# Tuning a nanobody against a Lysobacter LprI domain protein

The target is a lysozyme inhibitor LprI N-terminal domain-containing protein from an unclassified Lysobacter.

Target sequence, possibly one domain of the protein: MLLPILLAAATCGLPPDSNLDSVIAFGNSTSYPLGMKTCKQLFPEHSDAYDAALKEWKAANVDKVKAGRGIIAEEGRRTGVDTIGMIRDNQIWLDERLRAAPKEQQTNSCNQLLKEIRGDGDGDPASGSNG

Starting nanobody, numbered sequentially along the chain: QVQLVESGGGLVQAGDSLRLSCAASGRFSDFPAMGWFRQAPGKERERVASIYKSGGITDYADSVKGRFTISRDNAKRTLYLQMNTLKPEDTAVYYCAASIVPFSRYWGQGTQVTVSS

Predicted starting complex, target first:
């Protein structure tokens, strides 16, 4: 059983000079659909907003997601670590925590996920440093 | 380049509080996961607390639940650990950590916390 980010010791690293924006986009491509599915179950009155945001994000990030998957899969092949599986298991662990959280936290989390998917809350000057 | 710089450690008495800070250069908002680890002399480094970007989920080691609180402030680009009701067994070097993927971490240099009886 693989443990989520920061629960277990690291088992391998990303290659030097990896495109971190693409790796992040791939991670988001596993977490955003799962998170939106849960948020639709918890807050069905917002389902149209969740679906529209996810559709738009996927369309805008096709190339980055593909590149990120390649980087992560190559590291898995090189090291024998199930890197793709570790990312999936991490998102499942986080989803379990969201489903178990108090209602107020669920509300805040789903609002934050929607903002993140839309790109509304990212004011960090370092975010696009590769560009 | 990812750099993590811890501060706020020191020598305190049992029962005291401390707040640790970790400044992350360059990519603070990009980290899906950040956390604190500690290493006491002769022991392996252990996870203390973690915080996850999506959902604001936190997770704590059993030994610190109810006493320690992890938080992040995106405006100040800083991760915090509020440590209350400190005990001698909390004595360790505390390390800030950040991850983009589950199989890799960036580490700070550490800050010493010493809790005397």
């Amino acid at each position: 059983m693989l443990l989520p980010i920061l629960l277990a010791a690291a088992t391998c690293g990303l290659p030097p000079d990896s495109n971190l924006d693409s790796v992040i986009a791939f991670g988001n491509s596993t977490s955003y659909p799962l998170g939106m599915k849960t948020c639709k179950q918890l807050f069905p009155e917002h389902s149209d907003a969740y679906d529209a945001a996810l559709k738009e994000w996927k369309a805008a990030n096709v190339d980055k997601v593909k590149a990120g998957r390649g980087i992560i899969a190559e590291e898995g092949r090189r090291t024998g670590v199930d890197t793709i599986g570790m990312i999936r298991d991490n998102q499942i662990w986080l989803d379990e925590r969201l489903r178990a959280a108090p209602k107020e936290q669920q509300t805040n989390s789903c609002n934050q996920l929607l903002k993140e998917i839309r790109g509304d809350g990212d004011g960090d000057p370092a975010s696009g440093s590769n560009g | 380049q990812v750099q993590l710089v811890e501060s706020g450690g020191g020598l305190v008495q049992a029962g005291d509080s401390l707040r640790l800070s970790c400044a992350a250069s360059g990519r603070f908002s990009d980290f899906p996961a950040m956390g604190w680890f500690r290493q006491a002399p002769g022991k392996e480094r252990e996870r203390v607390a973690s915080i996850y970007k999506s959902g604001g989920i936190t997770d704590y080691a059993d030994s610190v639940k109810g006493r320690f609180t992890i938080s992040r402030d995106n405006a100040k680009r800083t991760l915090y650990l509020q440590m209350n009701t400190l005990k001698p067994e909390d004595t360790a070097v505390y390390y800030c950590a950040a991850s983009i993927v589950p199989f890799s971490r960036y580490w700070g240099q550490g800050t010493q916390v010493t809790v005397s009886s």

Every structure and every change in binding described here is a computer prediction, not a laboratory measurement.

## CDR3 and its surroundings

The first variant combines G55Q in CDR2 with P102L and R105I in CDR3, and it scores below the starting design, our baseline. The binder's Pro102 nestles among the target's Ile5, Met86, Ile87 and Asn90, whereas leucine reaches only Ile87. Ile105 still meets the target's Leu6 and Ala9 but cannot make arginine's hydrogen bond to the Ala8 backbone. Gln55 adds a contact with the target's Leu94, so the CDR3 losses are the likelier cause.

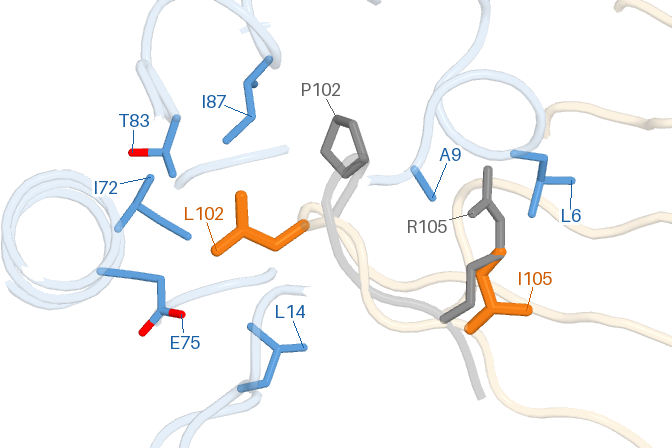
P102L and R105I near the target's Leu6, Ala9 and Ile87, with old side chains in gray, new ones in orange and target residues in blue. These views use one predicted model apiece and draw its polar contacts as dashes; a bond that most other predictions lack is treated as absent in the text.

With G56P in CDR2 and S99Y in CDR3, the nanobody is less likely to bind, by the model. Both original residues only graze the target, and neither replacement finds a lasting partner. The binder settles differently, and its Phe37 and Arg105 let go of the target's Leu6. A rigid proline or a bulky tyrosine may fit poorly where a small residue sat.

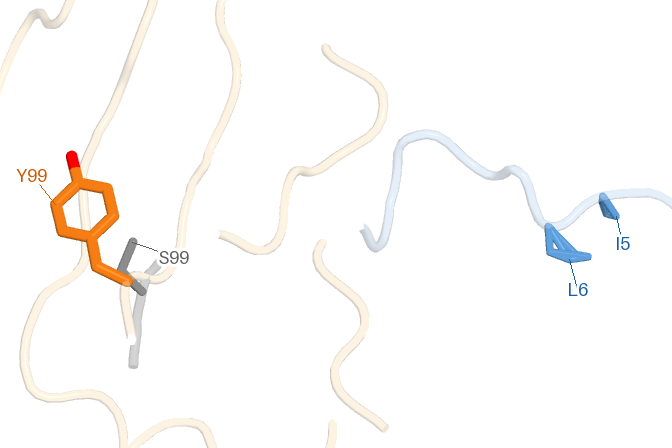
S99Y beside the target's Ile5 and Leu6.

R27L and F28M in CDR1, together with F103P in CDR3, score far below the baseline. The model cannot place this variant reliably, so only the old contacts offer clues. The binder's Arg27 forms a salt bridge with the target's Asp21, which leucine cannot do. Its Phe103 lies against the target's Ile72, Thr83 and Met86 and makes a backbone hydrogen bond with Cys12. Proline lacks both the aromatic ring and a backbone NH, so either substitution could be costly.

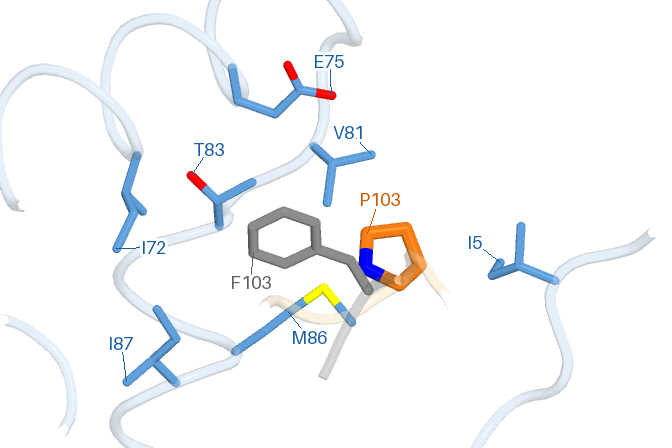
F103P with the target's Ile72, Thr83, Met86 and Ile87.

## Around the target's Trp93 and Met86

Pairing Y52W in CDR2 with A97I at the base of CDR3 leaves the score about level. Tryptophan keeps tyrosine's contacts with the target's Trp93 and Leu94 and extends to Pro4 and Leu6, while position 97 stays out of the interface. CDR3 gains some contacts, but the binder's Lys53 loses its salt bridge to the target's Glu116. These changes may cancel out.

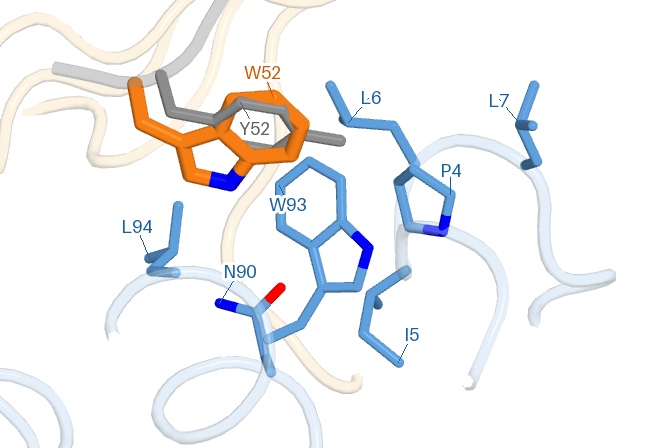
Y52W among the target's Pro4, Leu6, Trp93 and Leu94.

D59V in CDR2 plus S99W in CDR3 makes binding far less likely, by the model, and no dependable complex emerges. The binder's Asp59 had rested against the target's Trp93, and Ser99 had only brushed Ile5 and Leu6. This is another setback with a large aromatic at 99, which suggests limited room there, although the valine may share the blame.

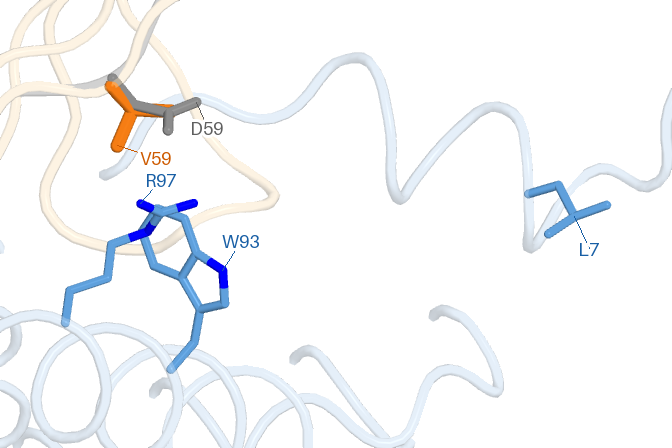
D59V near the target's Trp93 and Arg97.

The variant carrying Y52M and P102W scores far below the baseline, again without a trustworthy placement. Methionine removes the ring that met the target's Trp93, and tryptophan puts a very large side chain where the binder's Pro102 fit against Met86, Ile87 and Asn90. Given the earlier leucine result, that site plausibly prefers compact, rigid proline.

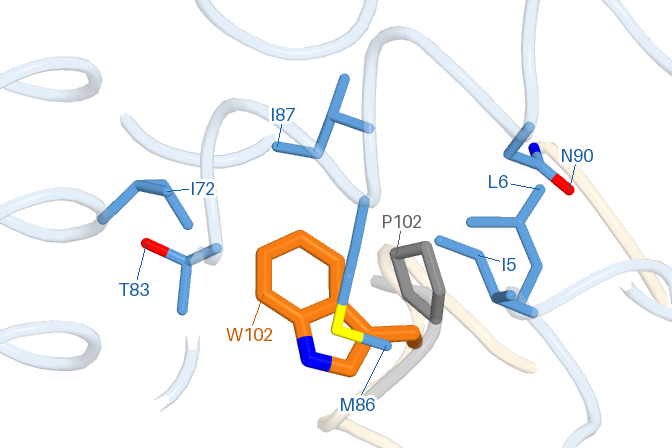
P102W with the target's Met86, Ile87 and Asn90.

Y52F and F103Y together score about the same as the baseline. Phe52 still contacts the target's Trp93 and Leu94, so the tyrosine hydroxyl looks dispensable. In a somewhat altered binding position, Tyr103 covers the target's Ile72, Thr83, Met86 and Ile87 but gives up the backbone bond to Cys12. Several binder contacts with the target's Leu6 also disappear at no clear cost.

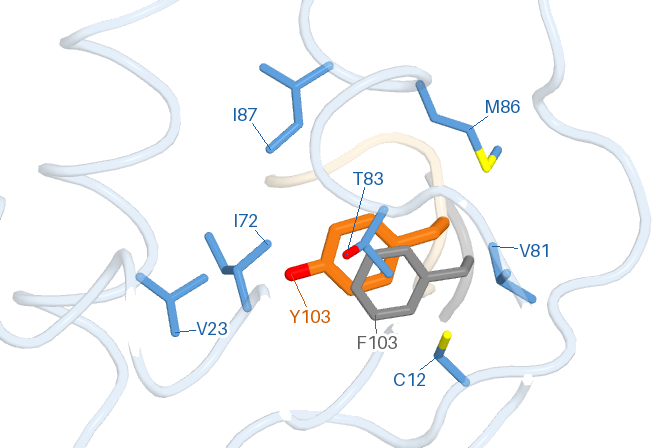
F103Y against the target's Ile72, Thr83, Met86 and Ile87.

Combining G35D at the end of CDR1 with D59L and F103Y drops the score far below the baseline, and the model finds no convincing arrangement. Since Tyr103 was just tolerated, suspicion falls on the other mutations. The binder's Gly35 lies close to the target's Leu6, where aspartate would bring bulk and charge to a greasy spot. Leucine at 59, beside the target's Trp93, cannot be ruled out.

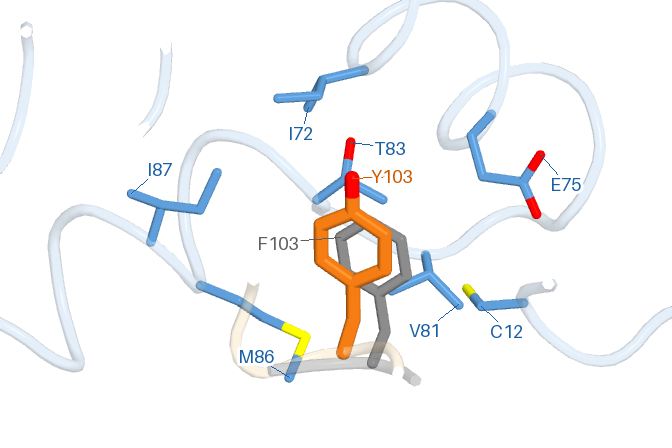
F103Y near the target's Cys12, Ile72, Met86 and Ile87.

## CDR2 and the target's Ser109 to Glu116

S54V and G55A in CDR2, with F103W in CDR3, make no clear difference to the score. Val54 trades serine's hydrogen bond to the target's Glu116 for a nonpolar contact with Leu94, and Ala55 keeps the backbone bond to the target's Ser109. Trp103 occupies the same patch as tyrosine did, which suggests that this site accepts a range of aromatic rings.

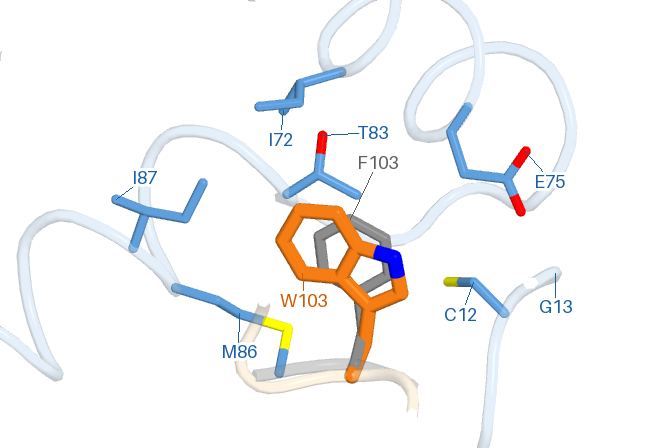
F103W with the target's Ile72, Thr83, Met86 and Ile87.

With D30S in CDR1 and S54I and D59M in CDR2, the nanobody is more likely to bind, by the model. Serine removes a negative charge that sat near the target's Asp21, probably relieving repulsion. Ile54 gives up the hydrogen bond to the target's Glu116 but lies along Gln112, Leu113 and Glu116, while Met59 touches the target's Pro4 as well as Trp93. The binder repositions, losing framework contacts with the target's Leu6 and Leu7. No single mutation can be credited, and all three enter the new baseline.

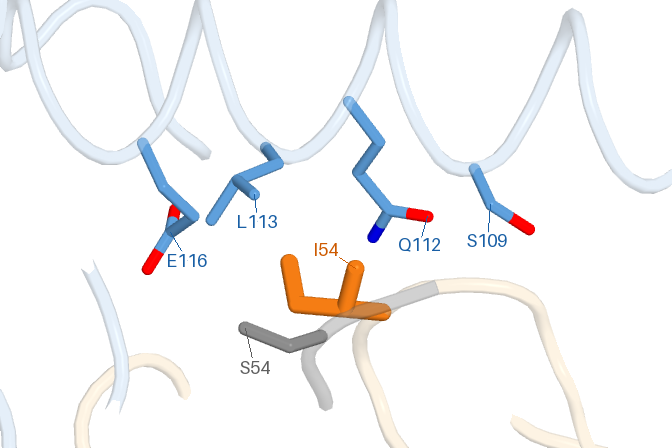
S54I beside the target's Gln112, Leu113 and Glu116.

K53R and G55F in CDR2, joined by I100L in CDR3, score above that baseline. Glycine at 55 offered only backbone hydrogen bonds. Phenylalanine fills a largely hydrophobic pocket between target helices, lined by Gly35, Cys39, Leu94, Asp95, Leu98, Ser109 and Leu113, and its backbone bonds to Ser109.

Arg53 keeps lysine's salt bridge to the target's Glu116 and forms a hydrogen bond to Asn28. Leu100 stays on the target's Ile24, exchanging Leu20 for Val23, and the binder's Ile54 moves onto the target's Tyr32 and Gln91. Burying the new ring is the most appealing explanation, though it was not tested alone. All three mutations carry forward.

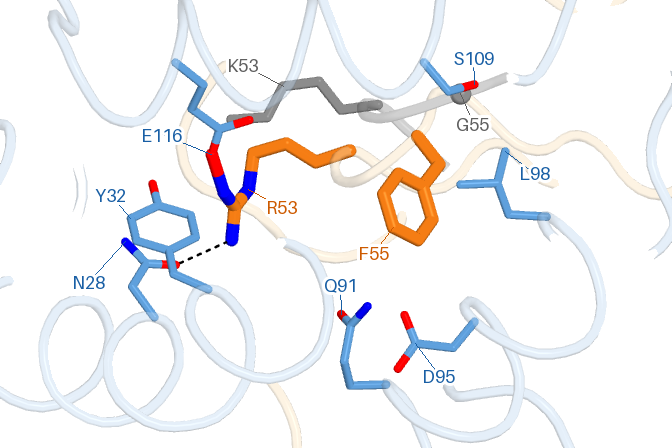
G55F and K53R with the target's Asn28, Asp95, Leu98, Ser109 and Glu116.

## CDR1 and the edges of the interface

S29D in CDR1, I54L in CDR2 and Y106R in CDR3 give a variant that scores below the current baseline. The binder's Ser29 hydrogen-bonds to the target's Asp124, whereas aspartate makes no lasting contact and may be repelled by that acidic stretch. Leu54 keeps the target's Ser31, Tyr32 and Leu113 but loses Gln91, perhaps because it branches differently. Arg106 touches the target's Leu14, as tyrosine did.

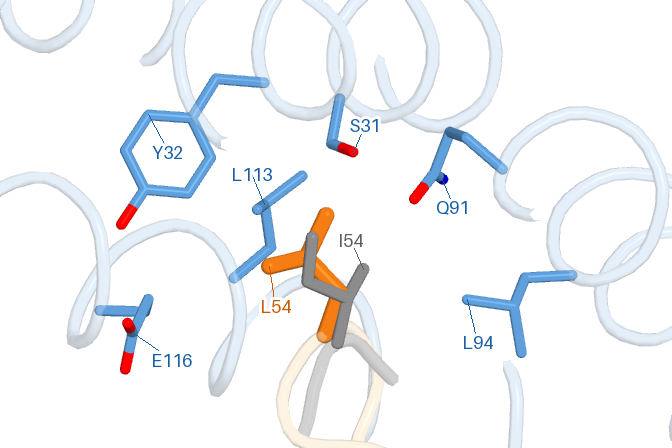
I54L among the target's Ser31, Tyr32, Gln91 and Leu113.

For S29R with Y52F, the model sees binding as about equally likely. Arg29 abandons the hydrogen bonds to the target's Asp124 and only skims Gly119 and Asp122. Phe52 holds on to the target's Trp93 and Leu94 while losing Pro4. The Asp124 bonds therefore seem expendable, so their loss alone probably does not explain the previous result.

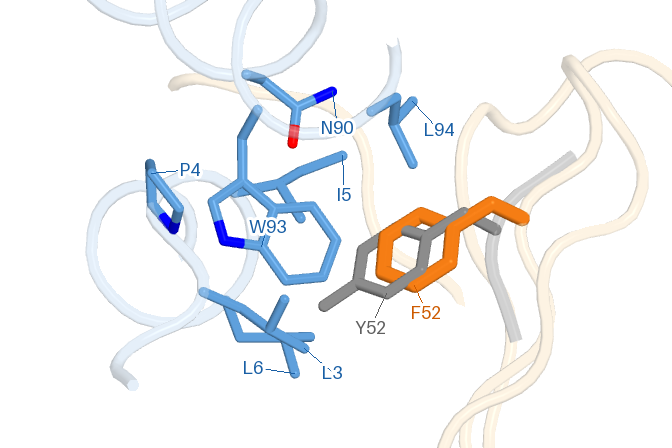
Y52F near the target's Pro4, Trp93 and Leu94.

S29A together with S50E and Y52K in CDR2 also scores on a par with the baseline. Neither Ala29 nor Glu50 engages the target consistently. Lys52 loses the target's Trp93 and Pro4, but it still lies against Leu94 and hydrogen-bonds to Asn90. In this setting, at least, position 52 does not need a ring.

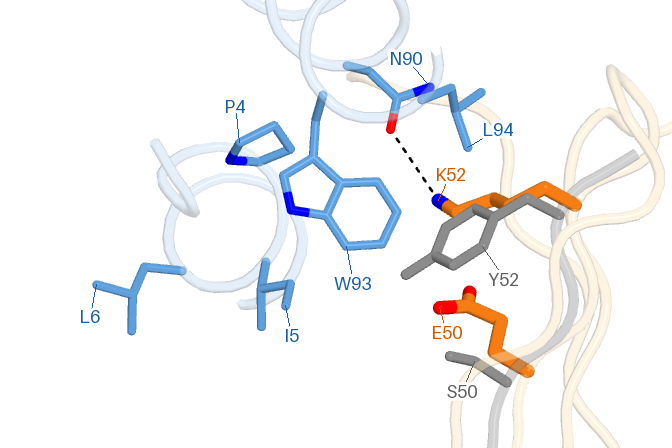
Y52K and S50E near the target's Asn90, Trp93 and Leu94.

P32S in CDR1 and S104R in CDR3 lift the score above the baseline, and both are kept. The binder's Ser104 had hydrogen-bonded to the backbone of the target's Cys12, while arginine instead forms a salt bridge with Glu75, a helical residue beside the patch under the binder's Phe103. With a small rearrangement, the binder's Met59 gains the target's Arg97, Pro102 regains Asn90 and Phe103 meets Thr83. The charge pair is a plausible cause. Position 32 has no stable target contact either way, but it could influence loop shape.

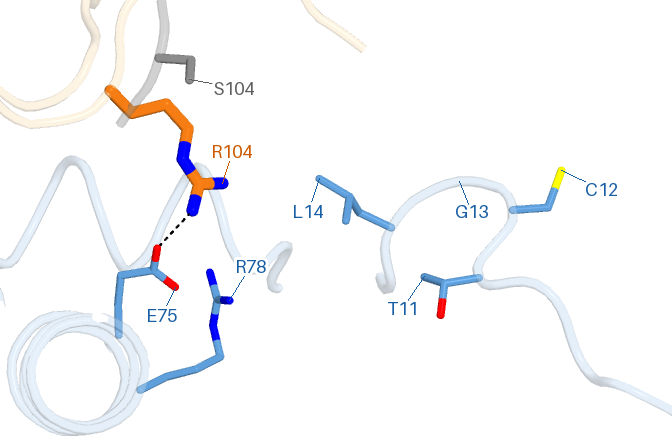
S104R with the target's Cys12 and Glu75.

## The whole interface

This last variant is the best of the run. It carries D30S, P32S, K53R, S54I, G55F, D59M, I100L and S104R, scores far above the starting design, and has a confidently predicted interface.

Final nanobody: QVQLVESGGGLVQAGDSLRLSCAASGRFSSFSAMGWFRQAPGKERERVASIYRIFGITMYADSVKGRFTISRDNAKRTLYLQMNTLKPEDTAVYYCAASLVPFRRYWGQGTQVTVSS

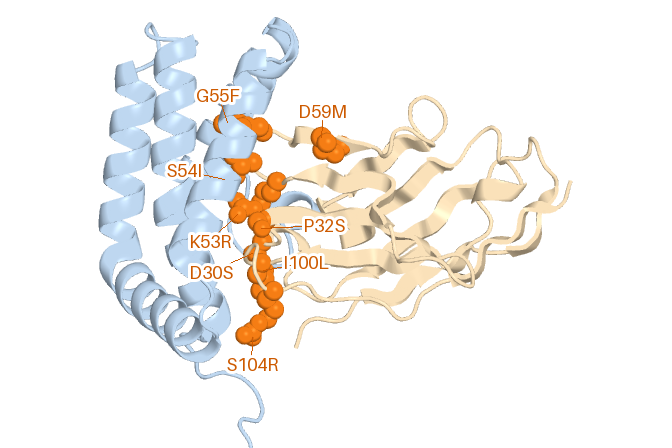
The final complex, with the target in pale blue, the binder in pale orange and side chains that differ from the start as orange spheres.

## What this target wants

The predictions favor a binder that covers the target's helices with nonpolar side chains. In CDR2, that means phenylalanine at 55 in the pocket by the target's Leu94, Leu98 and Leu113, isoleucine at 54 against Tyr32 and Gln91, and Ile57 and Met59 over Trp93 and Arg97. In CDR3, it means an aliphatic residue at 100 near the target's Leu20 and Ile24, proline at 102, and an aromatic ring at 103 against Ile72, Met86 and Ile87.

Around these patches, the model favors positive charges opposite the target's acids: Arg27 with Asp21, Arg53 with Glu116, and Arg104 with Glu75. Binder positions 29 and 52 accept several kinds of side chain.

The predictions argue against acidic residues at binder positions 29, 30 and 35, large aromatics at 99, replacing Pro102, and proline at 103. Because every variant changed several residues at once, these preferences are inferences from combinations.